The chemical problem at this site on bacteriohemerythrin is how to cover greasy patches on helices and neighboring loops while also accommodating the arginines among them. Nonpolar side chains favor close, dry packing, whereas an arginine that loses water needs carbonyl or carboxylate oxygens in exchange. The binder is an antibody Fv, with residues numbered sequentially along each chain. All structures and outcomes here are computed, so any effect on binding is an estimate that no experiment has checked.

Target sequence: MHPALPLGVPEMDADHAALEAMLDRVPHTRDEDLPALYAAIEAEVTSHFAREDVLMEAARVPVLDCHRIRHRELLDAIAARRPTERTSPDALRRTFAELAEAVTAHVDTVDRVTSRFLIAATAAPLEPAQAVG

Starting heavy and light chains: VH: DVQLQESGPSLVKPSQTLSLTCSVTGDTSRIPEWSWIRKFPGNRLEYMGFVLFNGFALYNPSLKSRISITRDTSKNQYYLDLNSVTTEDTATYYCANLIENYWGQGTLVTVSA VL: DIVLTQSPATLSVTPGNSVSLSCRASQSINNYLHWYQQKSHESPRLLIKYASTLVSGIPSRFSGSGSGTDFTLSINSVETEDFGMYFCQQDYGLRYTFGGGTKLEIK

The predicted pose of the binder on its target:
């Protein structure tokens, strides 16, 4: 996983750097230790999303509901891919690669839009919504 | 794999409302933020505004009293209404998701008597 | 809103020569500046994202530089298919804005 572009929100950038560092350990992790690393990454993603939810709620960002749905979808996908004793090390390494790709996509799209609303909230109040559906 | 297509009238009379539809097909984007952009005859681009999946919209302040961007999520369609048009609203209109880099092909709308 | 000022408005170049196009922002936008090419009858084509990242599939003769308020798109050894309009666009603010454009034309 290559370094993600900083979003300009320190708490998000720190969490993304921590996740990136954990994913960068995969090539250097012994096969028998990969399941523990997977659990650690799942725990970190869970905590990261909880911290983001707090930031979004405090700032009343308009993308809150959509962003929470994407969080749930990603966490569900991670849980569904938990290794079992039947999971080969090669299959698990492929799962880590897919996870890194999914996290990167989330950061580059969903977190990117959200970070704008968070930054705007600290600089000036957001304009009132023009339409509600 | 997301595709966008603009549709609507190619000719509108002054003082009428310009109404366009953006139809989105293929996989839904991760962040459904749908923007309208227009290109004037002199090749200047103007960002008009966006609508989010939940209906939140934000507009270019120069258009605020005339513009409405809405959606129908069941049809995966996004709508531009621009009121009280003049010949200066003659432009090619695009819908886009600028975060994920999806663009429609554009539709030319001419405003004339 | 954040104003993007592009210069020059028109740039005439002989194919094979190199050019630089300028975009200046009215406030710091960090690296949240993107470059598009638009040929007649086509939708804008993203060339460079985040000031300097070349988009996959775009020829390496295109490059971008700058941060803050001053940004440059460079085309090394201009080819005939490169003529057209070039726009900068920012997504630092909640409302996106475009520069006025630079027309690249054959000398």
């Amino acid at each position: 996983m290559h370094p993600a572009l900083p979003l300009g929100v320190p708490e998000m950038d720190a969490d993304h750097a921590a996740l990136e560092a954990m994913l960068d350990r995969v090539p250097h992790t012994r096969d028998e230790d990969l399941p523990a690393l997977y659990a650690a990454i799942e725990a970190e993603v869970t905590s990261h999303f909880a911290r983001e939810d707090v930031l979004m709620e405090a700032a009343r960002v308009p993308v809150l509901d959509c962003h929470r749905i994407r969080h749930r979808e990603l966490l569900d996908a991670i849980a569904a891919r938990r290794p079992t004793e039947r999971t080969s090390p090669d299959a698990l390494r492929r799962t880590f690669a897919e996870l890194a790709e999914a996290v990167t996509a989330h950061v580059d799209t969903v977190d990117r839009v959200t970070s704008r609303f968070l930054i705007a909230a600290t600089a000036a109040p957001l304009e009132p919504a023009q339409a509600v559906g | 794999d997301v595709q966008l297509q603009e549709s609507g009238p190619s000719l509108v009379k002054p003082s009428q409302t310009l109404s366009l539809t953006c139809s989105v097909t293929g996989d839904t984007s991760r962040i459904p933020e749908w923007s309208w952009i227009r290109k004037f005859p002199g090749n200047r681009l103007e960002y008009m505004g966006f609508v989010l999946f939940n209906g939140f919209a934000l507009y270019n302040p120069s258009l605020k009293s005339r513009i409405s961007i809405t959606r129908d999520t069941s049809k995966n369609q996004y709508y531009l209404d621009l009121n009280s048009v003049t010949t200066e609203d003659t432009a090619t209109y695009y819908c886009a998701n600028l975060i994920e880099n999806y663009w429609g092909q554009g539709t030319l709308v001419t405003v004339s008597a | 809103d954040i104003v993007l000022t592009q210069s020059p408005a028109t740039l005439s170049v002989t194919p094979g020569n190199s050019v630089s196009l300028s975009c200046r922002a009215s406030q710091s936008i960090n690296n949240y500046l993107h470059w598009y090419q638009q040929k007649s009858h086509e939708s804008p084509r993203l060339l460079i994202k985040y000031a300097s990242t070349l988009v996959s599939g775009i020829p390496s003769r295109f490059s971008g530089s700058g941060s803050g308020t001053d940004f440059t798109l460079s085309i090394n050894s201009v080819e005939t298919e490169d003529f057209g309009m070039y726009f900068c666009q920012q997504d630092y603010g909640l409302r996106y804005t475009f520069g006025g454009g630079t027309k690249l034309e054959i000398k």

At the start, the heavy chain covers the target's Pro62, Val63, Cys66, Thr109, Val113 and Phe117, and its backbone hydrogen-bonds to Arg70. The light chain meets the target's Leu5 to Leu7, Arg112, Arg116 and Ala120. Each design is compared with the template, the best sequence so far. Below, binder residues are marked heavy or light, and unmarked residues belong to the target.

## Design 1: heavy 30, 50 and 52

Heavy R30N, F50L and L52G together score far below the starting template. No reliable pose emerges, so only the old contacts are known: heavy Arg30 lies against Ala105 in CDR-H1, while in CDR-H2 heavy Phe50 covers Phe117 and heavy Leu52 covers Pro62 and Val63. Each replacement is smaller, which plausibly removes too much packing surface at once.

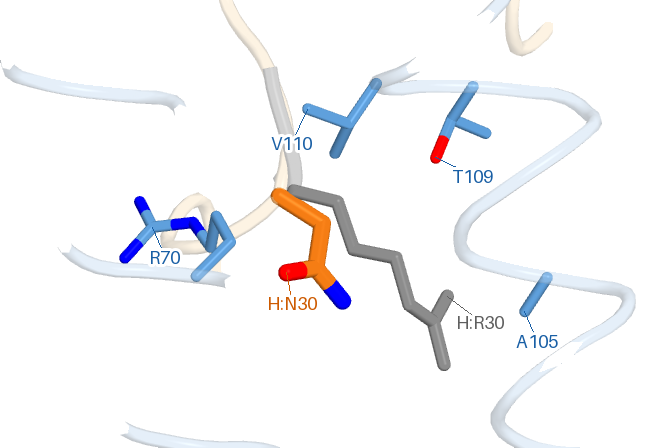
Heavy R30N overlaid on the template's pose near Arg70, Ala105 and Thr109, with the old side chain gray, the new one orange and target residues blue. In every panel, a dashed line is a polar contact in that particular model; the text counts only contacts that most of the models share.

## Design 2: heavy 29, 55 and 56

With heavy S29I, G55T and F56Y, the design scores above the template and replaces it. Heavy Ile29 and Thr55 only graze the target. Heavy Tyr56 keeps the ring contacts with Pro62 and Phe117 and trades Ala129 for Val63. The pose shifts, bringing heavy Ile31 onto Val110, heavy Leu52 onto Phe117 and heavy Phe53 onto Val63. The added nonpolar packing may outweigh the hydrogen bonds lost from heavy Asn54 to Pro62 and light Tyr32 to Pro6, though no single swap can be credited.

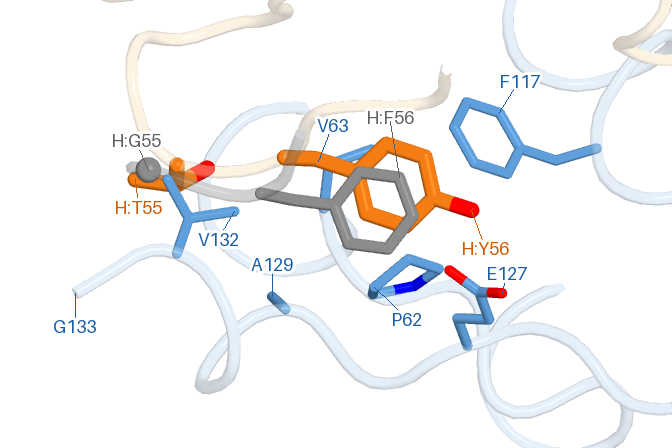
Heavy F56Y and G55T beside Pro62, Val63, Phe117 and Ala129.

## Design 3: heavy 53 and 58, light 94

Heavy F53M and L58H, combined with light L94S, score below the template. Heavy Met53 retains Cys66 but gives up Val63 and His67, and heavy His58 loses a marginal contact with Glu127. In CDR-L3, light Leu94 rests on Arg116, Phe117 and Ala120, which the small, polar serine hardly reaches. Uncovering that patch is a likely cost.

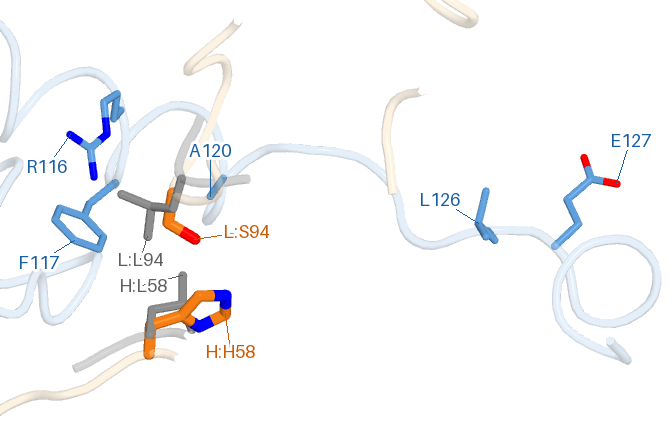
Light L94S and heavy L58H near Arg116, Phe117, Ala120 and Glu127.

## Design 4: heavy 30

Heavy R30G on its own scores far below the template. The backbone hydrogen bond to Arg70 survives, but the side-chain packing on Thr109 goes. Heavy Ile31 also leaves Thr109 and Val110, and heavy Ile99 leaves Val113. Although heavy Pro32, Leu52 and Phe53 pick up contacts, the rearranged loops appear to fit less well in this background.

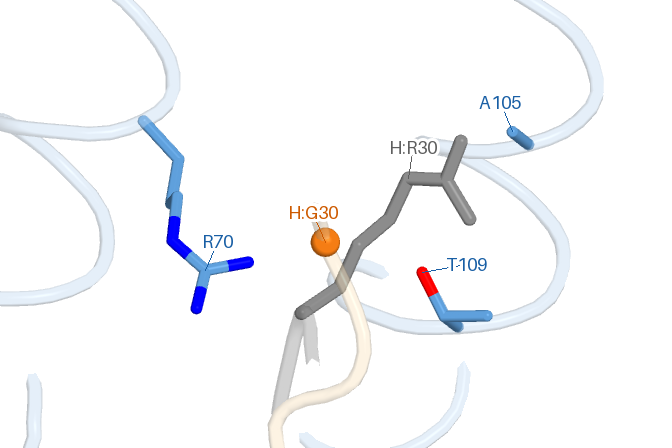
Heavy R30G with Arg70, Ala105 and Thr109.

## Design 5: heavy 30, light 32 and 93

The combination of heavy R30W with light Y32M and G93Q scores far below the template. Heavy Trp30 holds the bond to Arg70 and packs on Ala105 and Thr109, but the pose moves and heavy Ile31 and Ile99 lose the same contacts as in design 4. In CDR-L1, light Tyr32 hydrogen-bonds to Ser115 and the Leu7 backbone and packs on Leu7 and Ile119. Methionine, lacking both ring and hydroxyl, rests only on Arg116. Light Gln93 finds no stable partner.

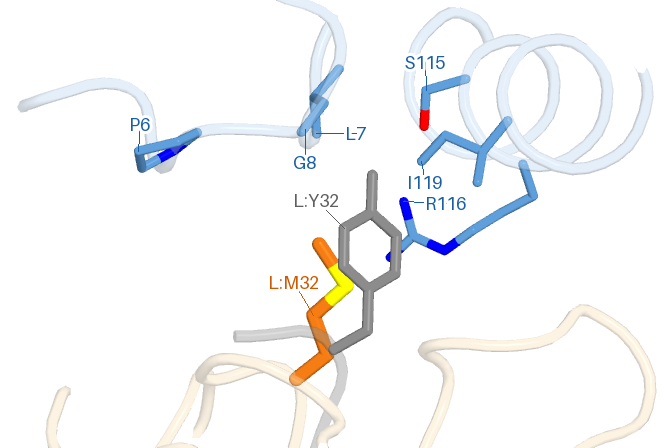
Light Y32M among Leu7, Ser115, Arg116 and Ile119.

## Design 6: heavy 99, light 32 and 92

Heavy I99L plus light Y32F and Y92S scores far below the template, and the complex cannot be placed with confidence. In the template, heavy Ile99 of CDR-H3 sits on Thr109 and Val113, and light Tyr92 on Ile119. The swaps reshape the first side chain, remove the ring of the second and strip light Tyr32 of its hydrogen-bonding hydroxyl. Any of these could matter.

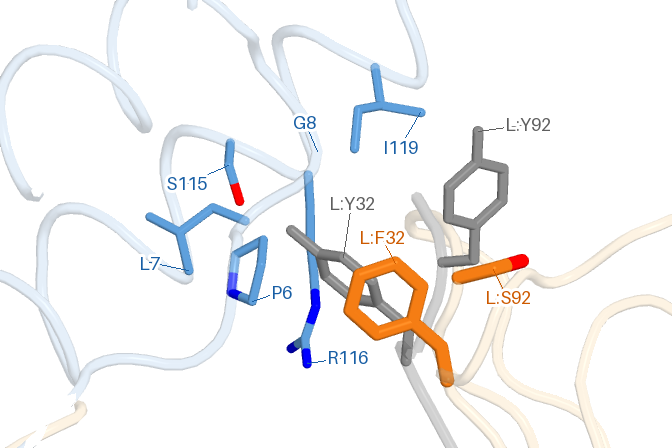
Light Y32F and Y92S near Leu7, Ser115 and Ile119.

## Design 7: heavy 55 and 56, light 32

Swapping in heavy T55I, heavy Y56L and light Y32T gives a design that scores below the template. Heavy Ile55 gains packing on Val63, while heavy Leu56 trades Pro62 for Ala129. Light Thr32 is too short to do more than brush Leu7, so the tyrosine's hydrogen bonds vanish, as does the one from light Asn31 to the Pro6 backbone. The new packing seems insufficient compensation.

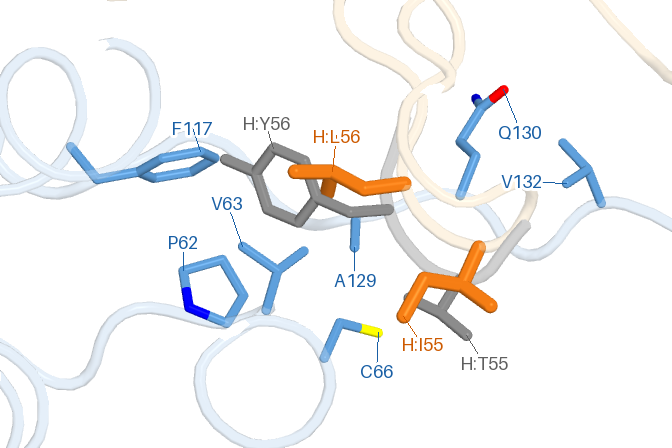
Heavy Y56L and T55I beside Pro62, Val63, Phe117 and Ala129.

## Design 8: heavy 30 and 53, light 31

Heavy R30G and F53I with light N31K score above the template and are carried forward. Heavy Gly30 keeps its backbone bond to Arg70, heavy Ile53 leaves Val63, Cys66 and His67, and light Lys31 packs on Leu5 in place of a hydrogen bond to Pro6. In the shifted pose, the heavy Thr28 backbone also bonds to Arg70, heavy Ile29 reaches Thr109 and heavy Ile31 reaches Val63.

Glycine at heavy 30 fares badly alone in design 4, so its effect depends on the accompanying swaps. Perhaps removing the heavy Phe53 ring gives the more flexible CDR-H1 room to settle.

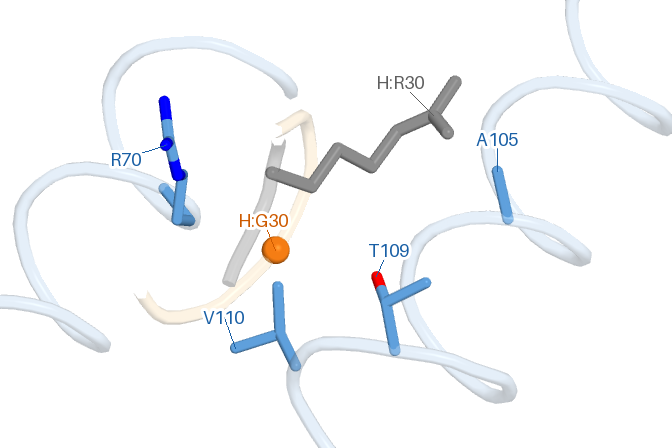
Heavy R30G with Arg70, Ala105, Thr109 and Val110.

## Design 9: heavy 30, 52 and 55

With heavy G30L, L52I and T55P, the design scores far below the template and has no dependable pose. Leucine adds bulk where the backbone meets Arg70, isoleucine moves the branch point of the side chain covering Pro62 and Val63, and proline constrains CDR-H2 at a position with little target contact. Distorted loops are a possible cause.

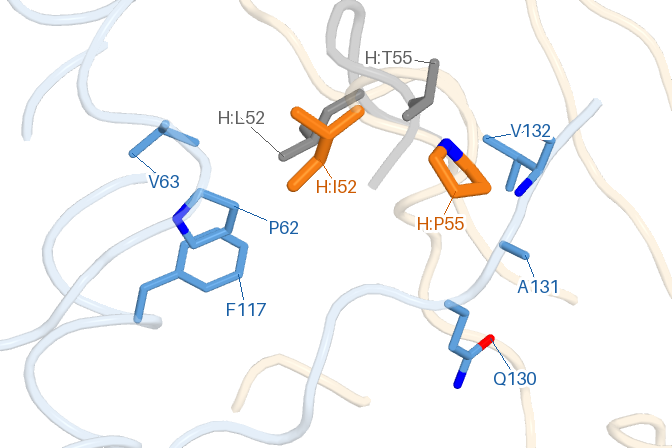
Heavy L52I and T55P overlaid on the template's pose near Pro62, Val63 and Val132.

## Design 10: light 95

Light R95L scores above the template and takes its place. Neither side chain at this CDR-L3 position touches the target consistently, and the only gain is light Tyr50 packing on Ala4. The contacts do not really explain the result, although removing a positive charge could help opposite an arginine-rich surface.

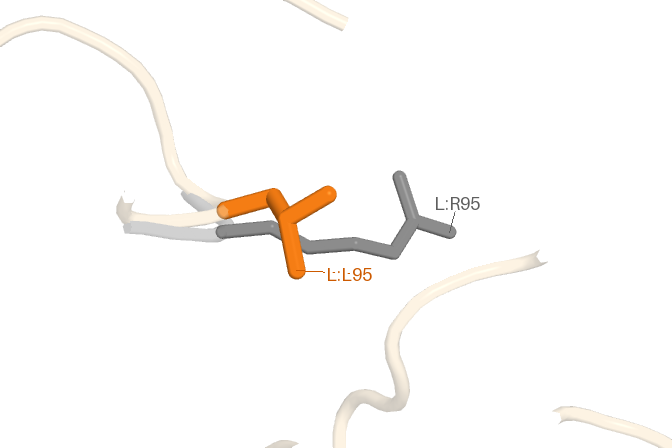
Light R95L, with no target residue close enough to draw.

## Design 11: light 94

Light L94I scores about level with the template, which is retained. Isoleucine preserves the backbone hydrogen bond to Arg116 and the packing on Phe117 and Ala120. Packing on Arg116 is lost, while heavy Tyr56 gains Ala129. Either branched aliphatic side chain seems able to cover this patch.

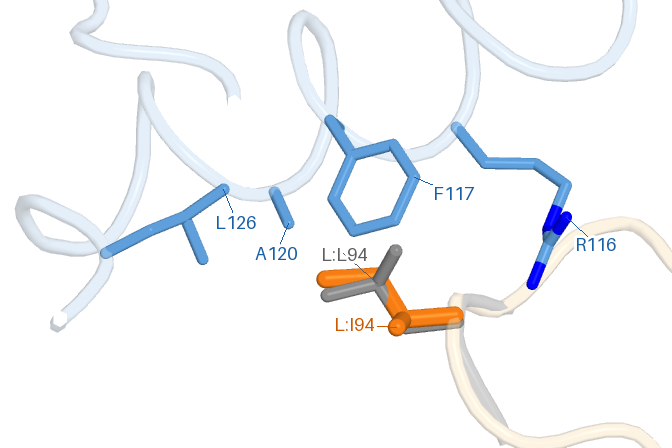
Light L94I against Arg116, Phe117 and Ala120.

## Design 12: heavy 30 and 56, light 93

Together, heavy G30P, heavy Y56F and light G93E score far below the template. Heavy Phe56 covers Pro62 and Phe117 just as tyrosine does. Heavy Pro30 keeps the bond to Arg70 and packs against it, but heavy Thr28 loses its own bond and heavy Ile29 leaves Thr109. Light Glu93, despite its complementary charge, loses the backbone bond that glycine makes to Arg116. Altered backbone geometry at both arginines may be responsible.

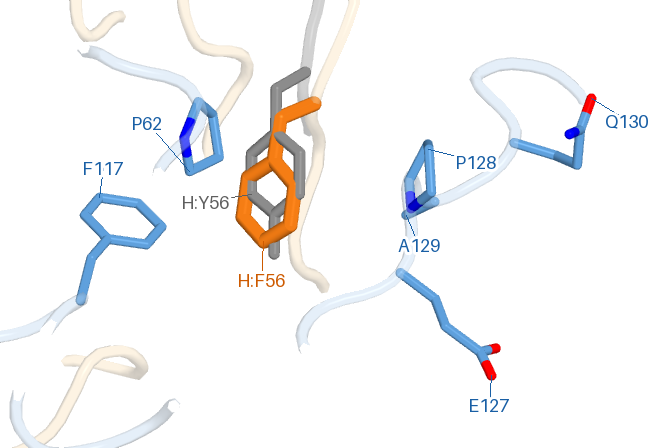
Heavy Y56F near Pro62, Phe117 and Ala129.

## Design 13: heavy 55 and 99, light 50

Heavy T55M and I99P, along with light Y50F, score below the template. Heavy position 55 stays clear of the target, and heavy Pro99 still packs on Val113. In CDR-L2, light Phe50 keeps Leu5 but loses Ala4. These small contact changes leave the drop largely unexplained, though proline may strain CDR-H3.

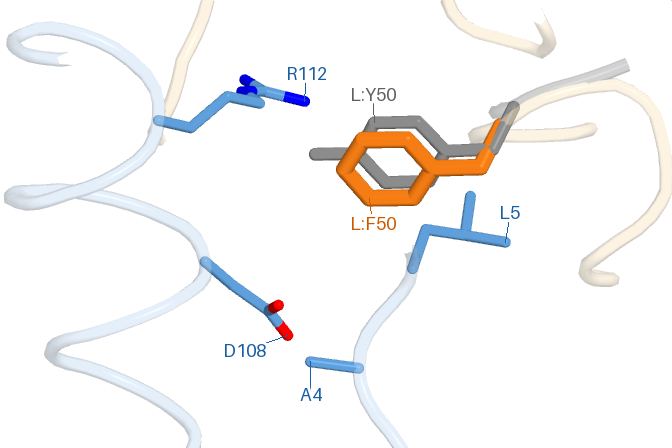
Light Y50F with Ala4, Leu5, Asp108 and Arg112.

## Design 14: heavy 29, 30 and 55

A design carrying heavy I29K, G30R and T55G scores far below the template. Heavy Lys29 keeps the backbone bond to Arg70 but not the packing on Thr109. Heavy Arg30 leaves Arg70 for Ala105 and Thr109, and heavy position 55 again has no steady contact. Heavy Thr28 also releases Arg70, and heavy Ile31 comes off Cys66 and Val110. Long cationic side chains so near an arginine may unseat the loop.

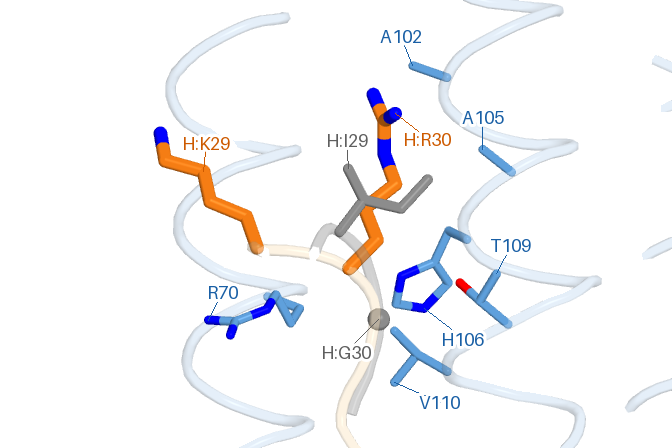
Heavy G30R and I29K near Arg70, Ala105, Thr109 and Val110.

## Design 15: heavy 28, light 93 and 96

Heavy T28D with light G93D and Y96Q scores below the template. The aspartates keep the backbone bonds to Arg70 and Arg116, respectively, but neither adds a salt bridge. Light Tyr96 both hydrogen-bonds to Arg116 and packs against it, whereas glutamine only skims it. Heavy Ile29 also loses Thr109, and heavy Leu52 loses Pro62 and Val63. Added negative charge does not appear to make up for these losses.

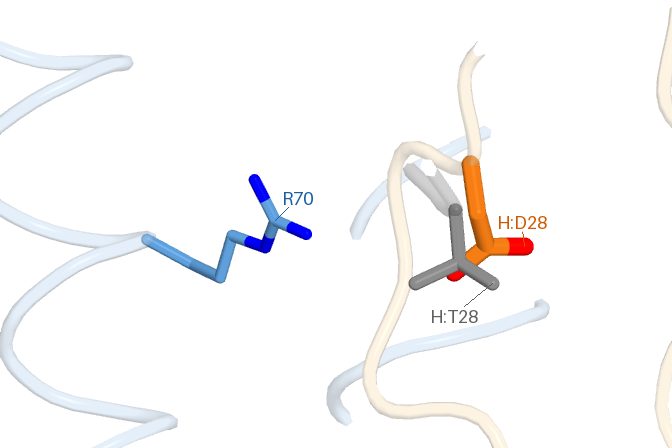
Heavy T28D beside Arg70.

## Design 16: heavy 31

The single swap heavy I31F scores far below the template. Phenylalanine touches the same Val63, Cys66, Val110 and Val113 as isoleucine, but heavy Thr28 loses Arg70, heavy Ile29 loses Thr109 and light Lys31 loses Leu5. The ring is probably too large for this recess between helices and pushes its neighbors away.

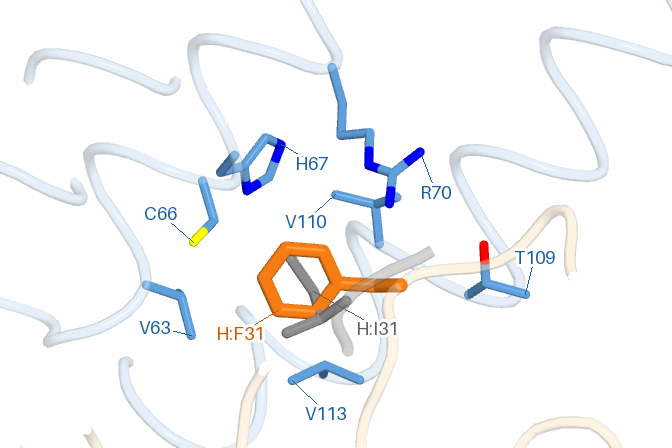
Heavy I31F among Val63, Cys66, Val110 and Val113.

## What the target wants

The best overall is design 10, which scores far above the start and has a confidently predicted interface. It carries heavy S29I, R30G, F53I, G55T and F56Y, and light N31K and R95L.

Final sequences: VH: DVQLQESGPSLVKPSQTLSLTCSVTGDTIGIPEWSWIRKFPGNRLEYMGFVLINTYALYNPSLKSRISITRDTSKNQYYLDLNSVTTEDTATYYCANLIENYWGQGTLVTVSA VL: DIVLTQSPATLSVTPGNSVSLSCRASQSINKYLHWYQQKSHESPRLLIKYASTLVSGIPSRFSGSGSGTDFTLSINSVETEDFGMYFCQQDYGLLYTFGGGTKLEIK

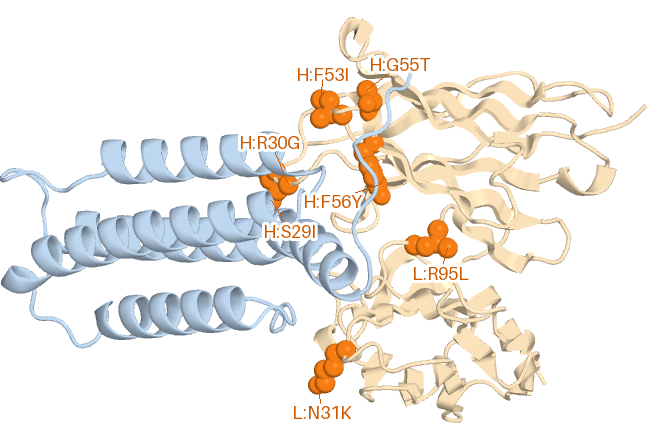
The whole final complex, with the target pale blue, the binder pale orange and side chains that differ from the start as orange spheres.

The predictions favor a compact aliphatic side chain at heavy 31, between Val63, Cys66, Val110 and Val113. Around it, heavy Ile29, Phe50, Leu52, Tyr56 and Ile99 cover the rest of the largely nonpolar surface. Light 94 takes leucine or isoleucine against Phe117 and Ala120, and light tyrosines 32 and 50 lie against the target's N-terminal loop. Light 95 does better as leucine than arginine, even without direct contact.

Each arginine has its own modeled partners. Arg70 bonds to the backbone of heavy 28 to 30, with glycine at 30 favored only alongside the other swaps of design 8. Arg112 pairs with light Asp91. Arg116 takes a salt bridge from heavy Glu33, backbone bonds from light 93 and 94, and a hydrogen bond and packing from light Tyr96.

The clearest thing to avoid is a phenylalanine ring at heavy 31. The predictions also disfavor replacing light Tyr32 or Tyr96, shrinking light 94, and adding bulk or charge at heavy 28 to 30 in the final loop, although that evidence comes from combined swaps.